# Antibody edits against the BEACH-type PH domain of LRBA

The target is the BEACH-type PH domain of human lipopolysaccharide-responsive and beige-like anchor protein (LRBA).

Target sequence: NLAGPVSLSTPAQLVAPSVVVKGTLSVTSSELYFEVDEEDPNFKKIDPKILAYTEGLHGKWLFTEIRSIFSRRYLLQNTALEIFMANRVAVMFNFPDPATVKKVVNYLP

Starting Fv, numbered sequentially along VH and VL: VH: QVQLVQSGAEVKKPGASVKVSCKASGYTFTSYWMNWVRQATGQGLEWMGWMSPRFGLIGYAQKFQGRVTMTRNTSISTAYMELSSLRSEDTAVYYCARQGSMSNPDTFTALIVWGQGTTVTVSS VL: QSVLTQPPSVSAAPGQKVTISCSGSSSITDDSYVYWYQQLPGTAPKLLIYSNDKRPSGIPDRFSGSKSGTSATLGITGLQTGDEADYYCGTSDFFSSPELVFGGGTKLTVL

A model of the two together, with the target as the first chain:
Amino acid sequence: NLAGPVSLSTPAQLVAPSVVVKGTLSVTSSELYFEVDEEDPNFKKIDPKILAYTEGLHGKWLFTEIRSIFSRRYLLQNTALEIFMANRVAVMFNFPDPATVKKVVNYLP
Amino acid sequence: QVQLVQSGAEVKKPGASVKVSCKASGYTFTSYWMNWVRQATGQGLEWMGWMSPRFGLIGYAQKFQGRVTMTRNTSISTAYMELSSLRSEDTAVYYCARQGSMSNPDTFTALIVWGQGTTVTVSS
Amino acid sequence: QSVLTQPPSVSAAPGQKVTISCSGSSSITDDSYVYWYQQLPGTAPKLLIYSNDKRPSGIPDRFSGSKSGTSATLGITGLQTGDEADYYCGTSDFFSSPELVFGGGTKLTVL
Repeated sequence: NLAGPVSLSTPAQLVAPSVVVKGTLSVTSSELYFEVDEEDPNFKKIDPKILAYTEGLHGKWLFTEIRSIFSRRYLLQNTALEIFMANRVAVMFNFPDPATVKKVVNYLP
Repeated sequence: QVQLVQSGAEVKKPGASVKVSCKASGYTFTSYWMNWVRQATGQGLEWMGWMSPRFGLIGYAQKFQGRVTMTRNTSISTAYMELSSLRSEDTAVYYCARQGSMSNPDTFTALIVWGQGTTVTVSS
Repeated sequence: QSVLTQPPSVSAAPGQKVTISCSGSSSITDDSYVYWYQQLPGTAPKLLIYSNDKRPSGIPDRFSGSKSGTSATLGITGLQTGDEADYYCGTSDFFSSPELVFGGGTKLTVL
């Protein structure tokens, strides 16, 4: 299926309650995408039932679903964003450095 | 072993379209982005665009916007590049090339694995 | 529009050193990664240098890369006749419309 052109892509980690997996975050004019690096050893450890239920931790979010975005510290670094969605779900991403976080925020609503 | 095998040579007339295929093997097709790069005889490399197989994300070079379509069939691990309204200057070798790891900032945008190339000749 | 400029050709004798430049005032920035590709006659390109100065496994250390300001350089020492090829620099910027740009290429002749 066709997605809009990507404005920004960056390596990122998805930070979930019991697992941190690496991947790529991509932002379009209206959507946010996370693609998991399935070669990540932490990804390979995940229960297959959880992966099936969560679509392999890959994600797509419409900007219209985003309610708030907070800068967060991760492992004592100012490199994370926590994003709260309309359905009361939060998702947290960690980025390579604070400069990357600043750039990502410029492309989010 | 990681490998990209492209479809065979094509001869087209001006105004036609061409669709080149690139079959991936030896790795998980949806875990890496795919690029298309062309090279006219005796000329340099020209980036045409990239496509993420999982979500069908795309980014086309401005020069080809409106003429190029990059798609995939994940069930057979195959990427496609279609170029329409062909002109003689589109005569070139067309390569598919896979990017590096989605999570490694040093290699992500590097083109690490290349197909063998597909020669497309556009002549009247 | 982004442009990467390379000399069209360079040459040197076996055993000597050459450098190949790549400059691009708008294409090479602090946020850019510079890559180098080797294309032997009749073959697809091969990644030679990534992330400005790093070598993939299997690339000998006589190939080196650097980036400074708006320029990048590929260095090749101990030239061999098998190094005769076209060399391309390329750049990408993750953070603003991720596009790849290639230089025009440099033909290396080993005399």

All structures and outcomes here come from computation, not measurement.

## VL F95I

VL F95I, in CDR-L3, leaves predicted affinity essentially unchanged. Isoleucine still rests against the target's helical T100 and K103 but loses T10, suggesting that the helix contact needs no aromatic ring. The starting design remains the parent.

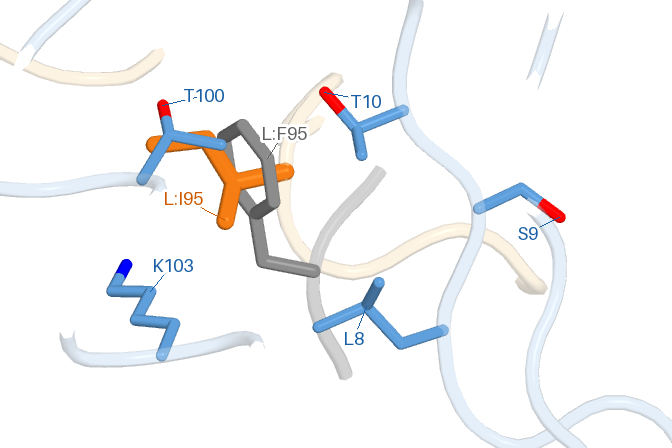
VL F95I, with the old side chain gray, the new one orange, and target L8, S9, T10, T100 and K103 blue. Only one of the repeated predictions is pictured each time, with dashes for its possible hydrogen bonds; some don't hold up in repeat predictions, and the text doesn't count them.

## VH G56D, VH S103K and VL P98F

With VH G56D, VH S103K and VL P98F, the modelled interaction gets far weaker. In the parent, VH G56 and VL P98 only graze the target, while VH S103 in CDR-H3 lies against target K22 and G23 and hydrogen-bonds to D37. The variant cannot be placed reliably on the target, so its contacts cannot show which edit is responsible. All three are dropped.

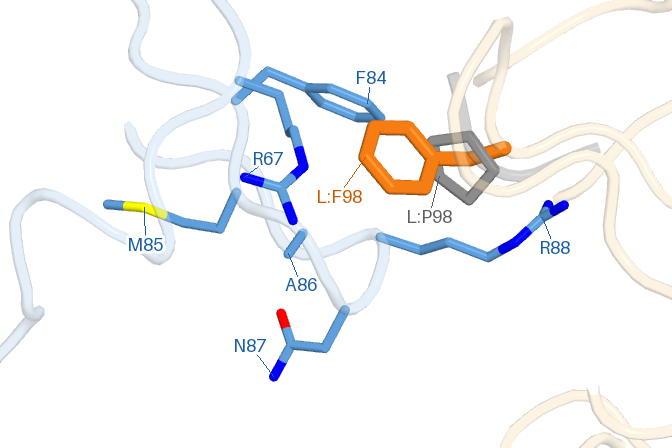
VL P98F, with the parent overlaid on the new pose, near target R67 and F84 through R88.

## VL S97W

VL S97W performs on a par with the parent in silico. Serine brushes target V6 and S7, whereas tryptophan leans on S9, and CDR-H2 gains contacts with target A3. These bring no clear advantage, and the parent stays.

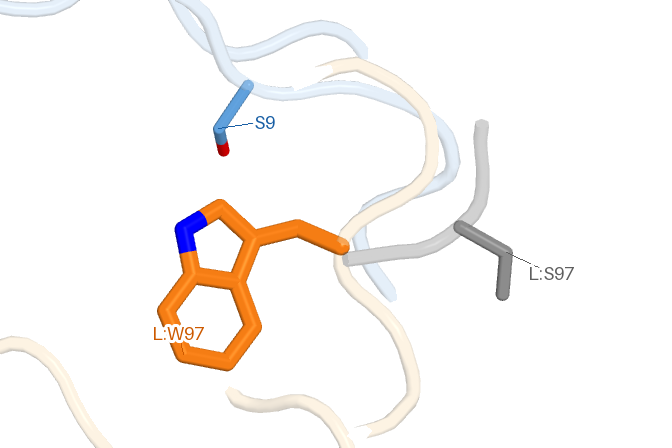
VL S97W beside target S9, with the parent overlaid on the new pose.

## VH M102F

VH M102F, in CDR-H3, lowers predicted affinity. Phenylalanine preserves methionine's backbone hydrogen bond to target T24 and its contact with E35, and adds packing against G23, T24 and D37. Elsewhere, VH F55 loses target H58. The rigid ring may be accommodated at the neighboring loop's expense, and the edit is discarded.

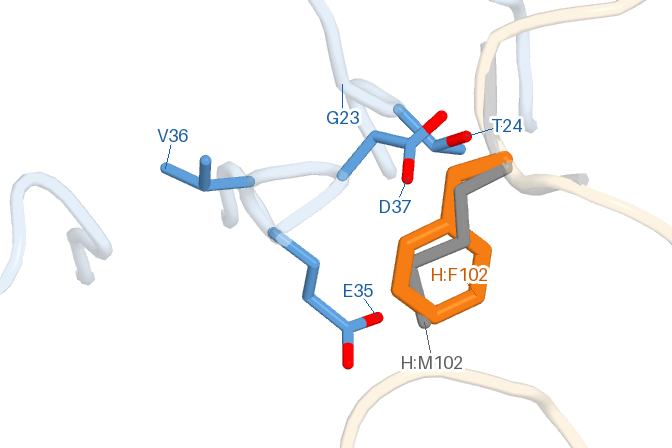
VH M102F among target G23, T24, E35, V36 and D37.

## VH M102Q, VH S103Q and VH F108I

The variant combining VH M102Q, VH S103Q and VH F108I underperforms in silico. VH I108 still meets target T24, but VH Q102 loses the backbone bond to that residue and touches E39 instead. VH Q103 finds no lasting partner, and the hydrogen bonds from VH positions 101 and 103 to target D37 disappear. Loss of this polar anchoring plausibly explains the result, though no single edit can be blamed. The parent is retained.

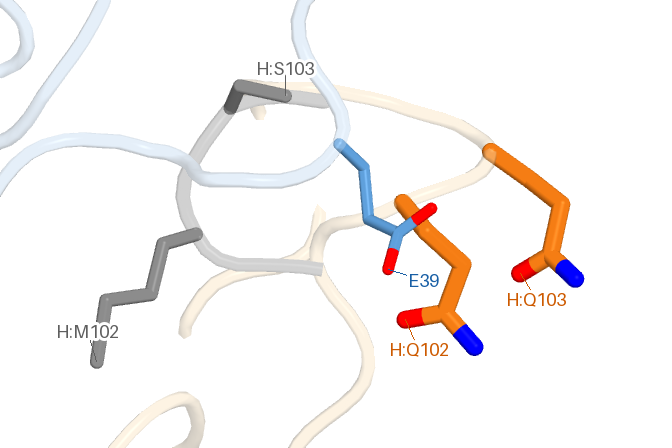
VH M102Q and VH S103Q near target E39, with the parent overlaid on the new pose.

## VH G56T

After VH G56T, in CDR-H2, the modelled interaction is about as strong as before. Glycine skims target N1 and A3, while threonine settles against L2. Contact with this possibly mobile chain end seems to be worth little, and glycine stays.

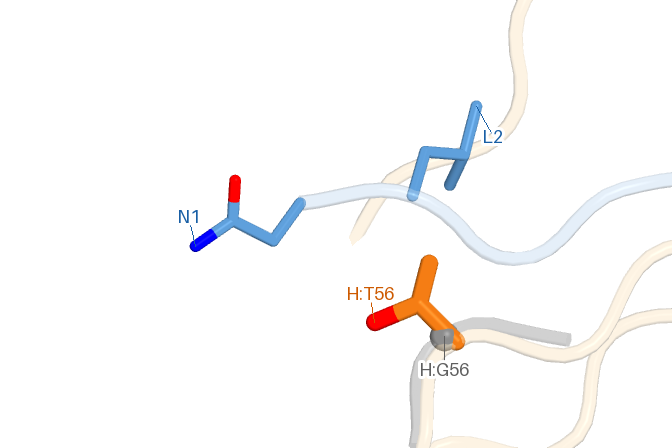
VH G56T beside target N1 and L2.

## VL S97A

VL S97A outperforms the parent in silico. Removing the hydroxyl from this CDR-L3 residue exchanges glancing contacts with target V6 and S7 for equally light ones with S7, L8 and S9. These alone do not explain the gain. A small nonpolar side chain may let the loop sit along the target strand better than serine or tryptophan does. This variant becomes the parent.

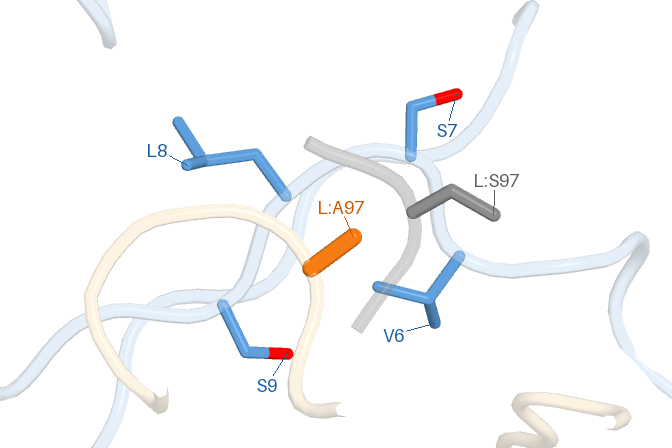
VL S97A alongside target V6, S7, L8 and S9.

## VH I58P, VH M102P and VL F94L

When VH I58P, VH M102P and VL F94L are combined, predicted affinity is lower. VH P58 keeps a backbone bond to target V6 but gives up isoleucine's packing against P5. VH P102 still touches target D37 and makes a backbone bond to T24. VL L94 scarcely reaches target P11, where phenylalanine covers both T10 and P11. Lost packing or proline's backbone constraints could be responsible, and none of the edits is kept.

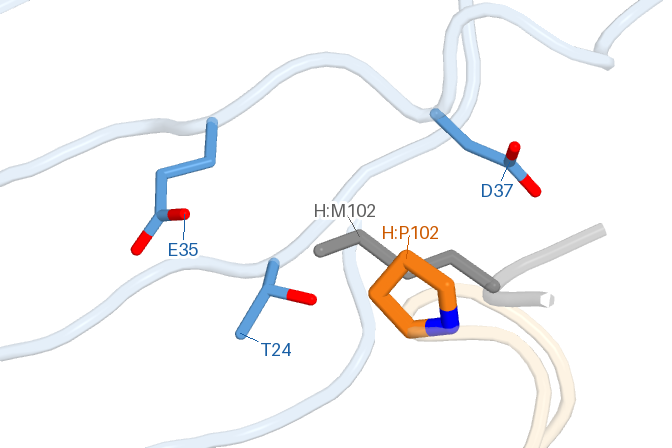
VH M102P with target T24, E35 and D37.

## VH R54Y, VH N104D and VL S96L

Together, VH R54Y, VH N104D and VL S96L make the modelled interaction stronger. In CDR-H2, tyrosine lies against target E35 and H58, giving up arginine's salt bridge to E38 and hydrogen bond to H58. VH D104 only grazes target P11, where asparagine has no steady partner. VL L96 trades a backbone bond with target S9 for packing against the helical Y107, a natural partner for leucine.

Elsewhere, VH T28 gains hydrogen bonds to target E39, while VH W33 loses its bond to E35. The new contacts apparently outweigh the losses, but the credit cannot be divided. All three edits carry forward.

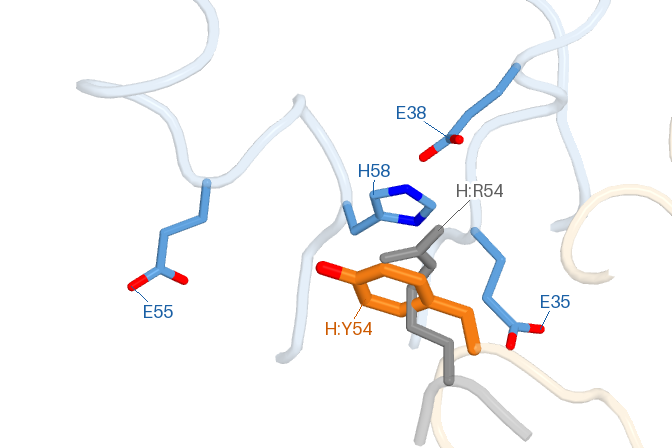
VH R54Y among target E35, E38, E55 and H58.

## VH Y32R, VH T109R and VL F95I

With VH Y32R, VH T109R and VL F95I, predicted affinity is slightly higher. In CDR-H1, arginine replaces tyrosine's hydrogen bond and packing at target E39 with salt bridges to D37 and E39, complementing this acidic loop. VH R109 reaches the backbone of target S9, whereas threonine has no stable contact. VH S31 and VH Y54 lose some contacts.

VL I95 preserves phenylalanine's contacts, and that edit alone is neutral in the starting design, so the arginines are the likelier source of the small gain. The variant becomes the parent.

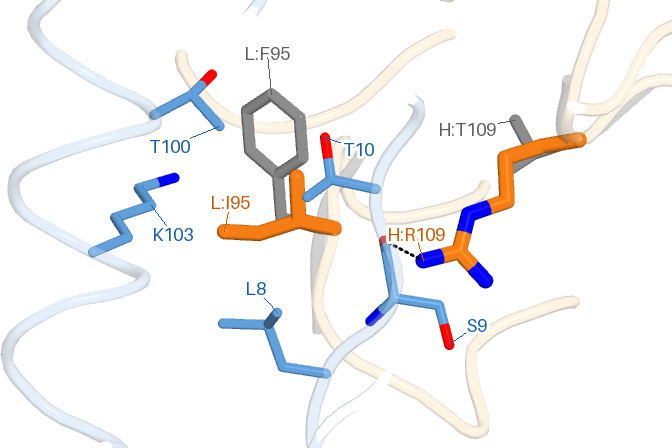
VL F95I and VH T109R with target L8, S9, T10, T100 and K103.

## VL I95M

VL I95M roughly matches the parent in silico. Both side chains nestle against target L8, T10, T100 and K103, and the backbone bond to S9 persists. The site appears to accept several hydrophobic shapes. Isoleucine stays.

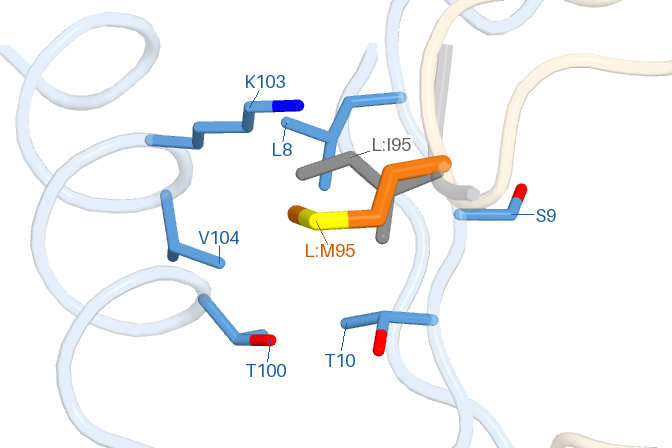
VL I95M with target L8, S9, T10, T100, K103 and V104.

## VH F55Y, VH M102K and VH S103G

Combining VH F55Y, VH M102K and VH S103G makes little difference to predicted affinity. Tyrosine keeps the ring's packing and adds a hydrogen bond to the backbone of target G59. Lysine retains methionine's contacts and also bonds to the backbone of target V36. Glycine, however, forfeits serine's bond to target D37, and VH R32 loses its salt bridge to E39. Gains and losses may cancel, and the parent is unchanged.

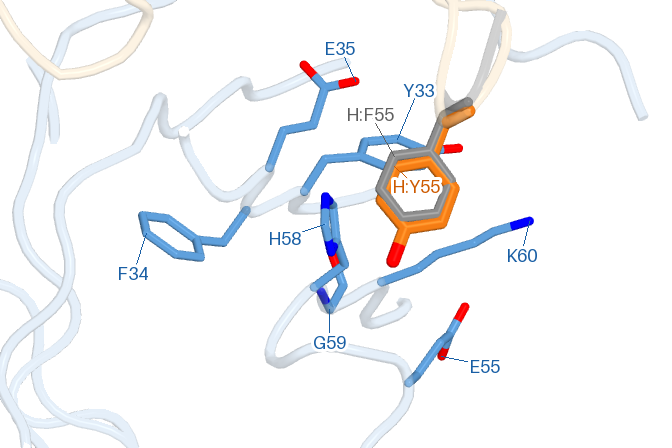
VH F55Y among target Y33, E35, H58, G59 and K60.

## VL P98F

With VL P98F alone, the modelled interaction holds steady. A faint contact with target V6 becomes a faint one with L2. VH W47 and VH W50 also pick up target L2, while VL I95 loses T10. Phenylalanine is thus tolerated in this parent, which suggests that it need not be the cause of the earlier triple variant's large drop. It is not adopted.

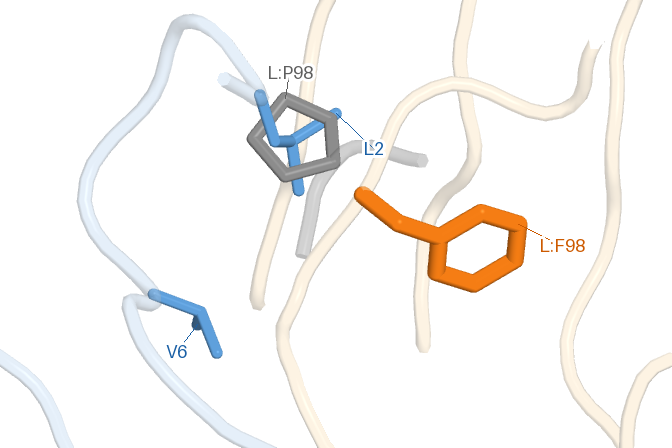
VL P98F near target L2 and V6.

## VH Y54R, VH M102K and VL L96V

The variant carrying VH Y54R, VH M102K and VL L96V is about level with the parent in silico. Arginine recovers its salt bridge to target E38 and hydrogen bond to H58. Lysine keeps the backbone bond to target T24 and adds salt bridges to E35 and E38, while valine, like leucine, touches Y107. CDR-H1 both gains and loses hydrogen bonds. The cost of stripping water from the charged groups may offset the new ion pairs, and the parent stays.

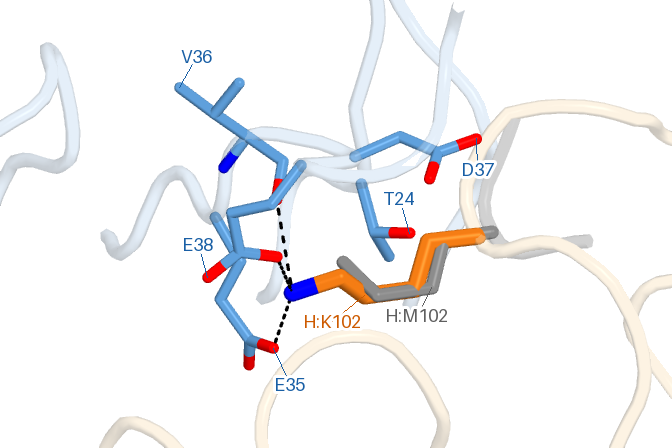
VH M102K with target T24, E35, V36, D37 and E38.

## The resulting design

The best design carries VH Y32R, R54Y, N104D and T109R, together with VL F95I, S96L and S97A. Its predicted affinity is far higher than that of the starting design, and its interface is modelled with confidence.

Final sequence: VH: QVQLVQSGAEVKKPGASVKVSCKASGYTFTSRWMNWVRQATGQGLEWMGWMSPYFGLIGYAQKFQGRVTMTRNTSISTAYMELSSLRSEDTAVYYCARQGSMSDPDTFRALIVWGQGTTVTVSS VL: QSVLTQPPSVSAAPGQKVTISCSGSSSITDDSYVYWYQQLPGTAPKLLIYSNDKRPSGIPDRFSGSKSGTSATLGITGLQTGDEADYYCGTSDFILAPELVFGGGTKLTVL

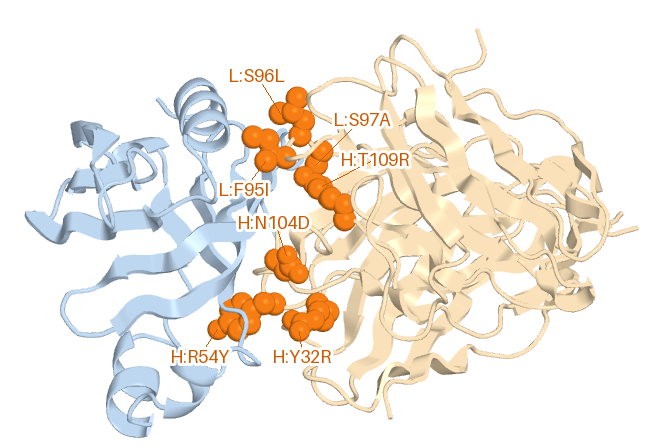
The final complex, with the target pale blue, the binder pale orange and side chains that differ from the start as orange spheres.

## What this target wants from a binder

Along the target's S7 to P11 strand and the nearby helix, the predictions favor a nonpolar CDR-L3 that makes backbone hydrogen bonds. Alanine at VL 97 is the only gain isolated by a single edit. VL 95 accepts phenylalanine, isoleucine or methionine, and leucine or valine at VL 96 meets target Y107.

At the target's acidic D37 to E39 loop, they favor hydrogen-bond donors and a well-placed positive charge, supplied by VH T28, R32, S101 and S103. Nearby, an aromatic ring at VH 55 covers target Y33 and H58, while VH 54 can be tyrosine or arginine. A long, flexible methionine or lysine suits VH 102, whose backbone bonds to target T24.

The predictions argue against phenylalanine at VH 102, and against combinations that detach CDR-H3 from target T24 and D37 or that introduce prolines while thinning the packing at P5 and P11. Extra bulk near the target's N-terminus brings no clear benefit, and additional salt bridges do not reliably raise predicted affinity.